# A nanobody against an NtrC family response regulator

The target is a DNA-binding response regulator of the NtrC family from Pseudomonadaceae, and the sequence used here may represent a single domain.

Target sequence: MNQASSPLGSYRPLLLLVEDEPLLRELATEALEALVDLQVIAVSTADAALNYLEQNGARIDVLFTDVRMPGRLDGEALAQLVAQRWPHIPVILTSGDRLAVPRGAGRTRFMPKPWHIDDMANCVNEALGQSRVA

The site follows a helical stretch of the target from P22 to L35, where L23, L27 and L35 offer hydrophobic surface among the acidic E26, E30 and E33. D37 sits in the loop beyond it. Alongside, a loop carrying P114, W115 and H116 leads into helical I117 and D118.

The binder is a nanobody of 117 residues. Both chains are numbered sequentially, without an antibody numbering scheme.

Starting design: QVQLQESGGGLVQPGGSLRLSCAASGSISGIKTVGWYRQAPGKQREPVAISGNDGRTYYAEPVKGRFTISRDNAQNKVYLQMNSLKPEDTAVYYCWLLDTAEKTFSWGQGTQVTVSS

A model of the two together, with the target as the first chain:
């Protein structure tokens, strides 16, 4: 296992992004890395996200996932698995459709598409328990 | 602060073309990512195209093959070439940029594009 940073050095939060549309994946990656000062790991399916979590879940600080995507697992199912198996990870679900985030879904939030870049950064900061200095 | 000014909008017939320009001024030390959003009447802003500093470009599905983003880093300008315009492209178009040195996100004031016969 590579050590990317010292245990005593600076810490950069790690965001797992699950988005199958390349424009949105690049937009979110660039905006969040610059505005929130975090590292983004981007995958295009919930199945790939689960594989990453199986190996790296302890290091993930926030999951940002589309609800609808190709594969066996959708984003709501992924969010439920994360709430059970990695409860330290807040989840942001995003969709072009209206959603009701279930009560008691742990630390799950909803962010509608289309994204405004400032709203996206603020939502991630809130999920991390951080406030952006205006 | 960075100031962004769009130009090149207007009224055009379906099938026509427009070229939008966006000039950035002010305290700019480095630009990593630039792009365009649009806002159609009664809708929220949505991303249209982005260009990274390395020249990679990404487009929303409704505009792929019709729109081309480009940039001139020496002059701090961003362009959007819009071909084969359709009525659903009618919107206010906003440029934006990410200033990597200041870690800030800046918007322009917008330019109206109207595609109508």
């Amino acid at each position: 296992m590579n050590q990317a940073s010292s245990p005593l050095g600076s810490y950069r939060p790690l965001l797992l992004l699950v988005e199958d549309e390349p424009l949105l994946r690049e937009l979110a990656t660039e905006a969040l890395e610059a505005l929130v000062d975090l590292q983004v790991i981007a995958v295009s399916t919930a199945d790939a996200a689960l594989n990453y979590l199986e190996q790296n879940g302890a290091r993930i600080d926030v999951l940002f996932t589309d609800v609808r995507m190709p594969g066996r697992l959708d984003g709501e199912a992924l969010a439920q698995l994360v709430a059970q198996r990695w409860p330290h990870i807040p989840v942001i679900l995003t969709s072009g459709d209206r959603l009701a985030v279930p009560r008691g879904a742990g630390r799950t939030r909803f962010m509608p598409k289309p994204w405004h870049i400032d709203d996206m950064a603020n939502c991630v900061n809130e999920a991390l328990g951080q406030s952006r200095v205006a | 602060q960075v100031q962004l000014q769009e130009s090149g909008g207007g009224l055009v017939q379906p099938g026509g073309s427009l070229r939008l320009s966006c000039a950035a001024s002010g305290s700019i030390s480095g630009i990593k990512t630039v792009g365009w959003y649009r806002q159609a009447p009664g809708k929220q802003r949505e991303p249209v195209a982005i260009s990274g500093n390395d020249g990679r470009t990404y487009y929303a599905e409704p505009v792929k093959g019709r729109f081309t983003i480009s940039r001139d880093n020496a002059q701090n300008k961003v362009y959007l070439q819009m071909n084969s315009l359709k009525p659903e492209d009618t919107a206010v178009y906003y440029c934006w940029l990410l200033d990597t040195a200041e870690k800030t996100f800046s918007w322009g004031q917008g330019t109206q594009v109207t595609v109508s016969s």

Its framework residues Y37 and P47, with W96 of CDR3, cover target L27. CDR2 lies over target L23, T33 of CDR1 hydrogen-bonds to target E30, and CDR3 extends toward target L35 and D37.

Every structure and every change in binding described here is computed by a model, not measured. Each trial mutates the incumbent, the best design up to that point, and is compared with it.

## The CDR3 edge

Trial 1 is T104Y, at a CDR3 position with no steady target contact. The mutation is predicted to be harmless but brings no gain, so the starting design stays. The tyrosine only grazes target L35, probably burying too little of its ring to matter.

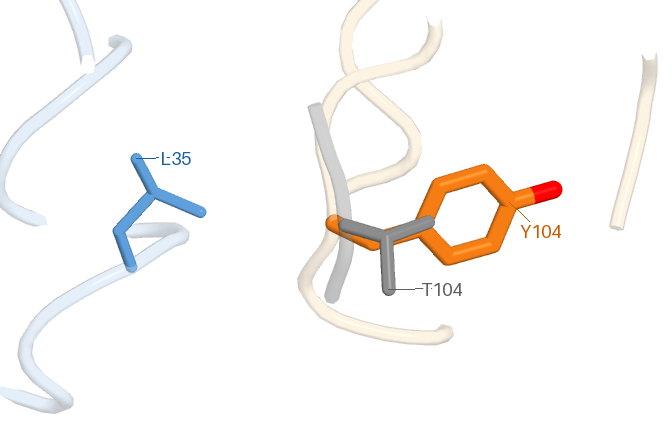
T104Y beside target L35, with the old side chain in gray, the new one in orange and target residues in blue. Dashes in these pictures mark polar contacts in a single prediction; the description keeps to bonds found in a majority of the models.

Trial 2, K103R, replaces a lysine that forms a salt bridge with target D37. Predicted affinity rises, and the variant becomes the incumbent. The arginine keeps the bridge and also rests against target A34 and D37, while binder L98 picks up target A31. Its longer reach and broad, flat guanidinium group probably let it pair with the acid and cover nearby surface at once.

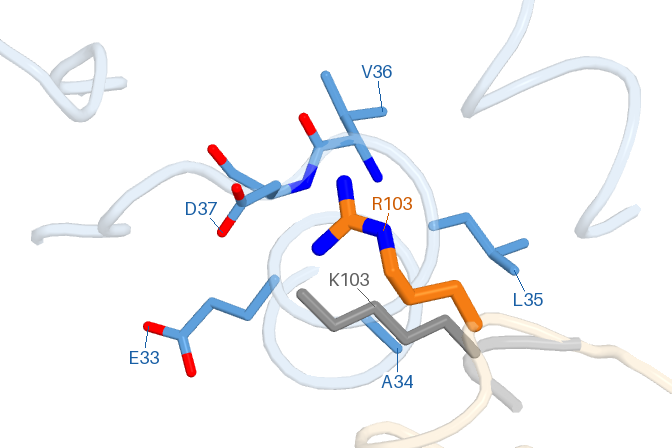
K103R with the target segment from E33 to D37.

## Loops facing the helix

Trial 3 combines T33V+I50D+N53D. Binder T33 hydrogen-bonds to target E30, I50 lies against target L23, E26 and L27, and N53 has no lasting contact. By the model, this variant is far less likely to bind, and it is dropped. It cannot be placed reliably on the target, so its contacts are unknown. Valine lacks the hydroxyl for E30, and D50 would put a charge against leucines and near another acid. Either could hurt, but the mutations are not separated.

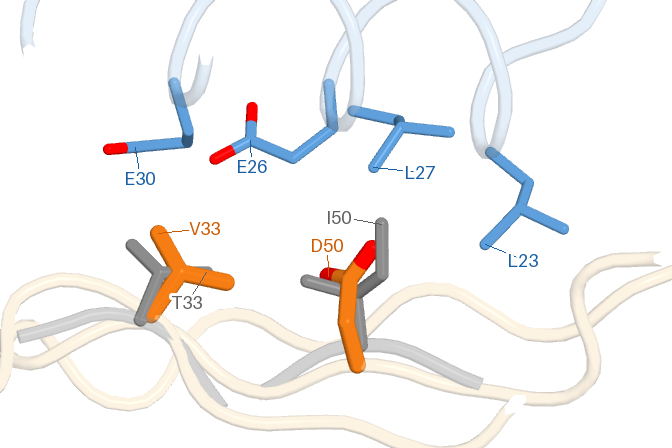
I50D and T33V with target L23, E26, L27 and E30, the variant overlaid on the earlier complex.

Trial 4 makes Y59N+R103G+F105Y. In the binder, Y59 brushes target L23, R103 pairs with target D37, and F105 contacts target L35, I117 and D118. Predicted affinity falls sharply, and the incumbent stays. Again no dependable arrangement of the complex emerges. Glycine gives up the salt bridge and tyrosine brings a hydroxyl to a largely hydrophobic patch, though no single change can be blamed.

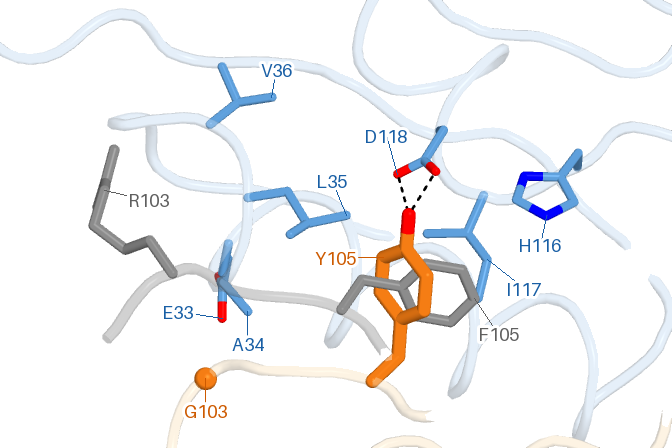
F105Y and R103G with target E33 to V36 and H116 to D118.

## CDR2 and its surroundings

Trial 5 tests N53M, where the asparagine makes no consistent contact. Predicted affinity is essentially unchanged, and the mutation is not kept. The methionine just reaches target E30, a charged partner that likely offers little to a nonpolar side chain.

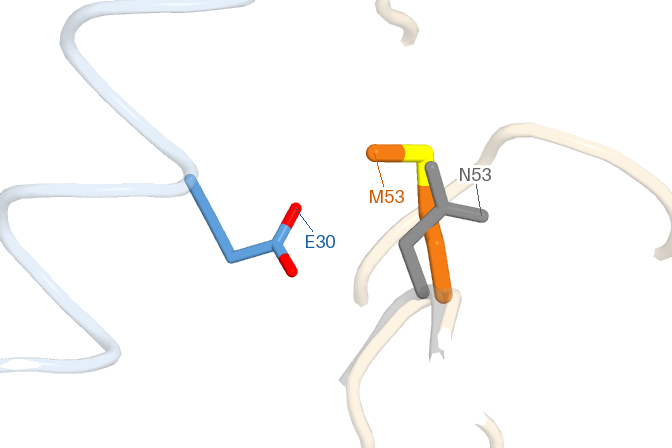
N53M near target E30.

In trial 6, D54N changes a neighboring binder residue that also stays clear of the target. The model finds binding about as likely as before, so the incumbent remains. The asparagine makes no steady contact either. Removing a negative charge might seem useful opposite an acidic helix, but this one apparently sits too far away.

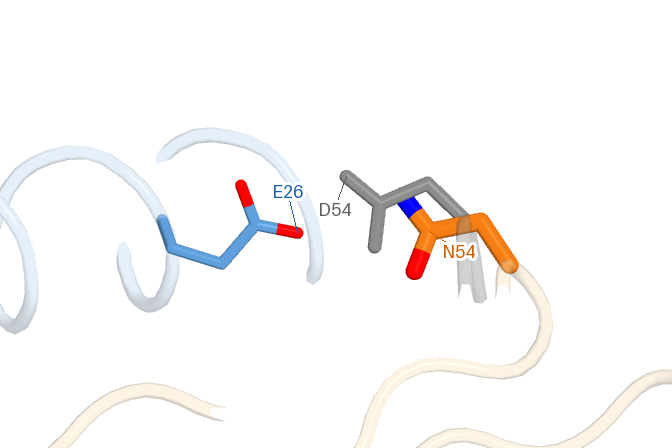
D54N with target E26.

Trial 7 is Y58W+T100S+F105L. Binder Y58 covers target P22, L23 and E26 and here also hydrogen-bonds to E26. T100 skims target A34, and F105 meets target L35, I117 and D118. The set is predicted to be very harmful and is discarded. W58 shifts to target E21, L23 and L24, S100 meets target E30, and L105 touches only target I117. Contacts move elsewhere too: binder P47 trades target L23 for P114, and binder T33 no longer rests on target E30. This suggests the whole nanobody has shifted, perhaps to accommodate the larger ring, although the trial cannot establish that.

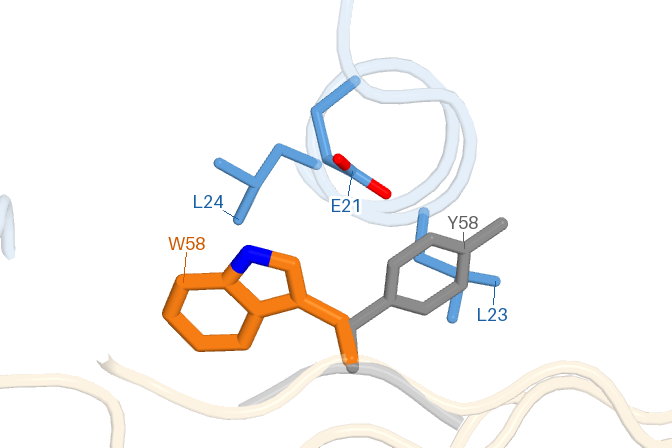
Y58W with target E21, L23 and L24, the earlier binder overlaid on the new complex.

## CDR3 at the helix end

Trial 8 makes R103N alone, replacing the arginine that touches target A34 and bridges to D37. This is expected to hurt badly, and the arginine stays. The model finds no trustworthy placement for the variant. Asparagine is polar but short and neutral, so reach and charge are the likely losses.

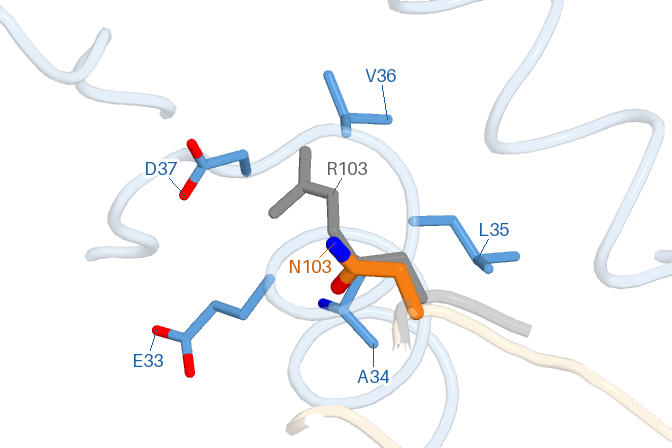
R103N with target E33 to D37, the variant overlaid on the earlier complex.

Trial 9 takes F105L by itself, at the ring that contacts target L35, I117 and D118. The variant is more likely to bind, by the model, and becomes the incumbent. Leucine keeps L35 and I117 and lets go of D118. Binder W107 now reaches target I117, and R103 gains a hydrogen bond to the backbone of target E33. A smaller hydrophobic side chain may let CDR3 settle closer. The same mutation was part of trial 7, whose loss therefore probably comes from its companions or from the combination.

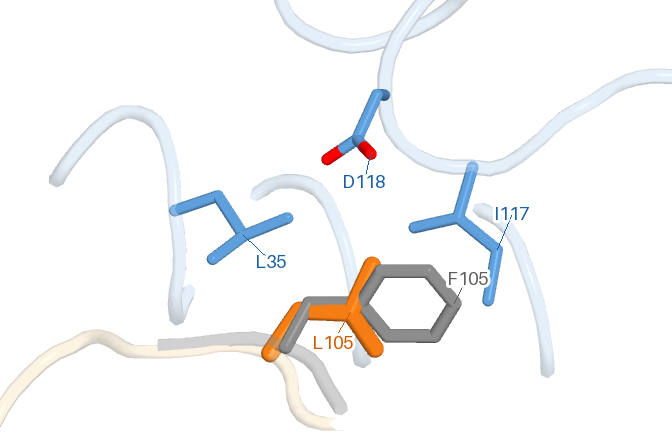
F105L with target L35, I117 and D118.

Trial 10 is R103Y. The arginine now hydrogen-bonds to the backbone of target E33 and A34 and bridges to D37, despite lying near the like-charged target R12. Predicted affinity falls steeply, leaving the incumbent in place. No credible complex is obtained. Tyrosine has size but no positive charge, so bulk alone seems unable to replace a group that engages both an acid and the carbonyls at a helix end.

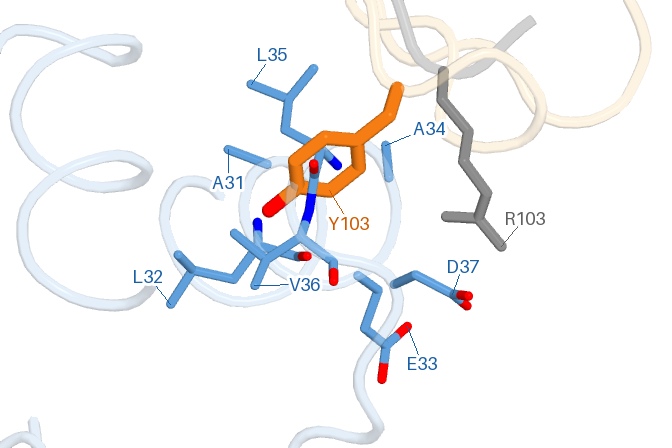
R103Y with target A31 to D37, the variant overlaid on the earlier complex.

## The two ends of the site

Trial 11 combines Y58L+Y59L+L105D. Binder Y58 lies over target P22, L23 and E26, Y59 lightly touches L23, and L105 sits against target L35 and I117. Together the mutations are expected to hurt greatly, and none is kept. L58 loses P22, L59 remains marginal, and D105 keeps only I117. Binder T33 also loses its hold on target E30, and binder Y37 leaves target L27. A carboxylate in a hydrophobic patch is a plausible cause, as is the missing ring at 58.

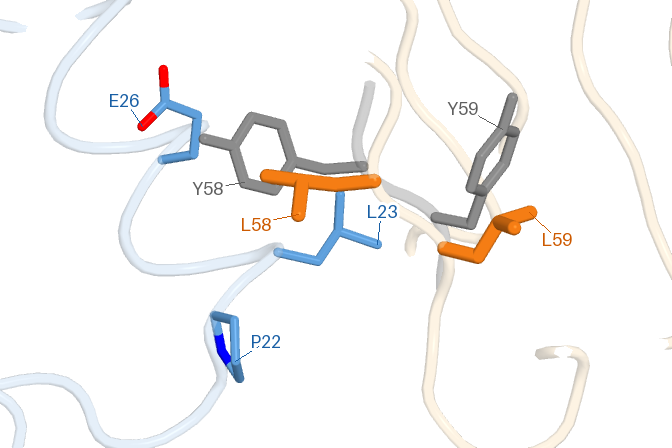
Y58L and Y59L with target P22, L23 and E26.

Trial 12 makes G52N+R103A+L105I. Binder G52 is just within reach of target E26, R103 holds target D37 and the nearby backbone, and L105 contacts target L35 and I117. The model rates the variant less likely to bind, so the incumbent stands. N52 gains a hydrogen bond to E26, and binder R45 gains one to target H116. However, A103 only brushes target A34 and L35, and I105 loses L35. The new polar contacts apparently cannot make up for what CDR3 surrenders.

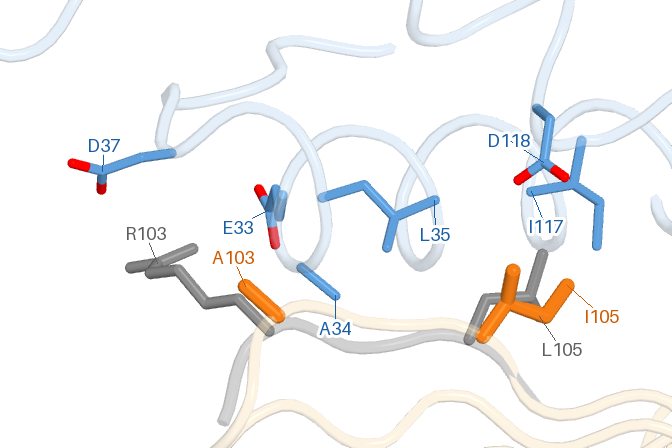
R103A and L105I with target E33 to L35, D37, I117 and D118.

## The middle of the helix and its flanks

Trial 13 is K32R+G52L+L98I. Binder K32 has no steady contact, G52 lies at the fringe of target E26, and L98 touches target E30, A31 and L35. The combination is predicted to be helpful, and all three mutations enter the incumbent. R32 still makes no steady contact, L52 lies against target E30, and I98 retains only A31. Leucine may fill space that glycine left open beside the glutamate's carbon chain. The contacts do not fully explain the gain, and no mutation can be credited alone.

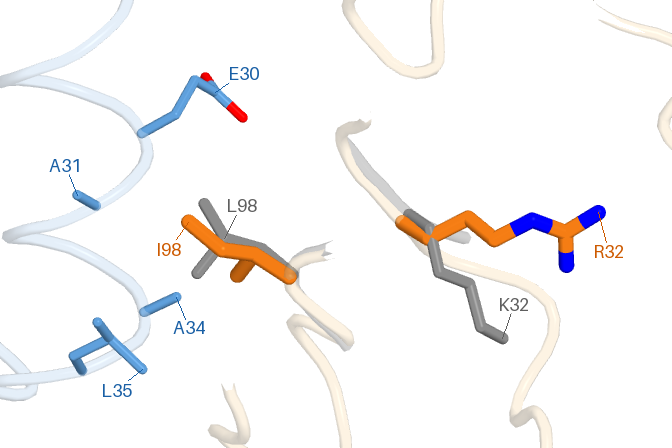
L98I and K32R with target E30, A31, A34 and L35.

Trial 14, Y59F, removes the hydroxyl from a binder residue that only skims target L23. Predicted affinity holds about level, and the tyrosine is retained. Phenylalanine makes the same faint contact, suggesting that the hydroxyl contributes little.

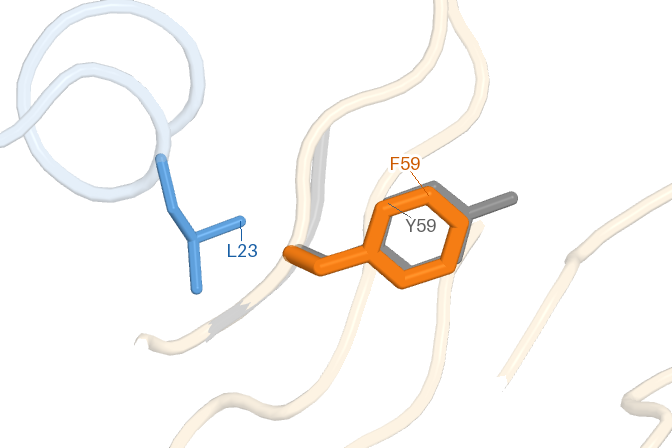
Y59F beside target L23.

Trial 15 combines Y58Q+R103I+L105I. Binder Y58 covers target P22, L23 and E26, R103 engages target E33, A34 and D37, and L105 meets target L35 and I117. Predicted affinity falls a long way, and the variant is set aside. Q58 loses E26, I103 touches A34 and L35 without the salt bridge or backbone bonds, and I105 keeps both of its partners. Binder R32 and R56 form new salt bridges with target E30 and E26, respectively, yet these do not rescue the design. Given the single mutations at 103, losing that arginine is a likely contributor.

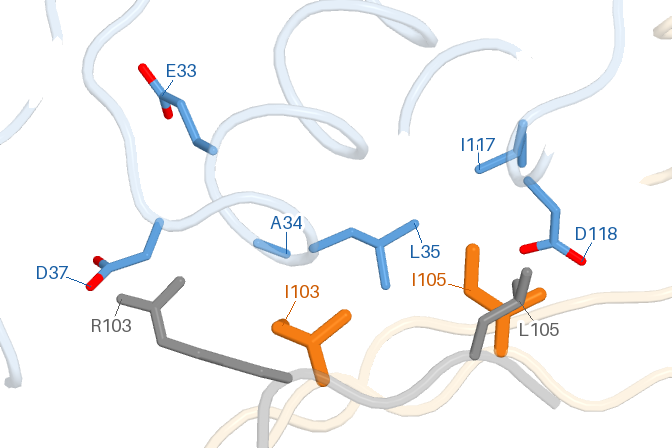
R103I and L105I with target E33 to L35, D37, I117 and D118.

Trial 16 tests N53S, at an asparagine that still has no steady contact. The change is predicted to be neutral and is not adopted. Serine also stays off the target, consistent with the tolerance this position showed for methionine.

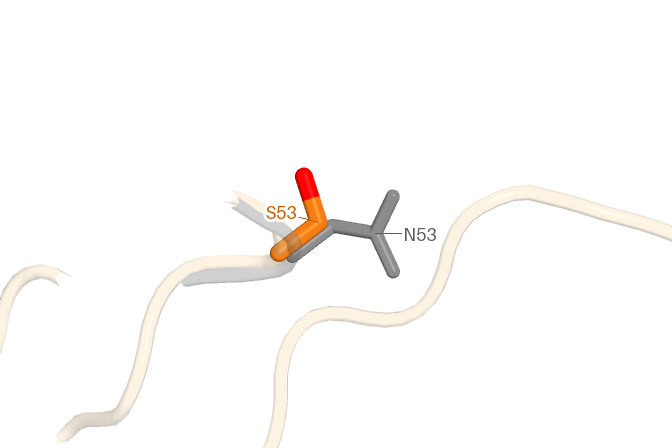
N53S, with no target residue close enough to be drawn.

## What this target wants

The best design is the incumbent from trial 13, carrying K32R+G52L+L98I+K103R+F105L. By the model it is far more likely to bind than the starting design, and its interface is predicted with confidence.

Final design: QVQLQESGGGLVQPGGSLRLSCAASGSISGIRTVGWYRQAPGKQREPVAISLNDGRTYYAEPVKGRFTISRDNAQNKVYLQMNSLKPEDTAVYYCWLIDTAERTLSWGQGTQVTVSS

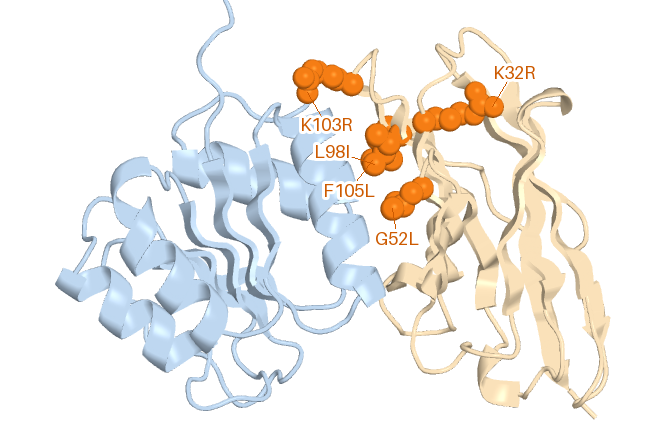
The final complex, with the target in pale blue, the binder in pale orange and the side chains that differ from the start as orange spheres.

The predictions favor a hydrophobic center with a charged anchor at its edge. Binder Y37, P47, I50 and W96 cover target L23, L27 and I117 between them, though none was tested alone. The clearest preference is arginine at binder position 103, reaching target D37 and the backbone at the helix end. It outperforms lysine, and every variant with a neutral residue there fares worse. At 105, leucine is favored over phenylalanine for target L35 and I117.

Evidence from combined mutations is weaker, but it supports keeping binder Y58 over target P22, L23 and E26, keeping T33 for its hydrogen bond to target E30, and taking R32, L52 and I98 as a set. The substitutions tried singly at 53, 54, 59 and 104 make little difference. The predictions argue against putting acids at the hydrophobic positions 50 and 105, and against trading the arginine at 103 for polar contacts elsewhere.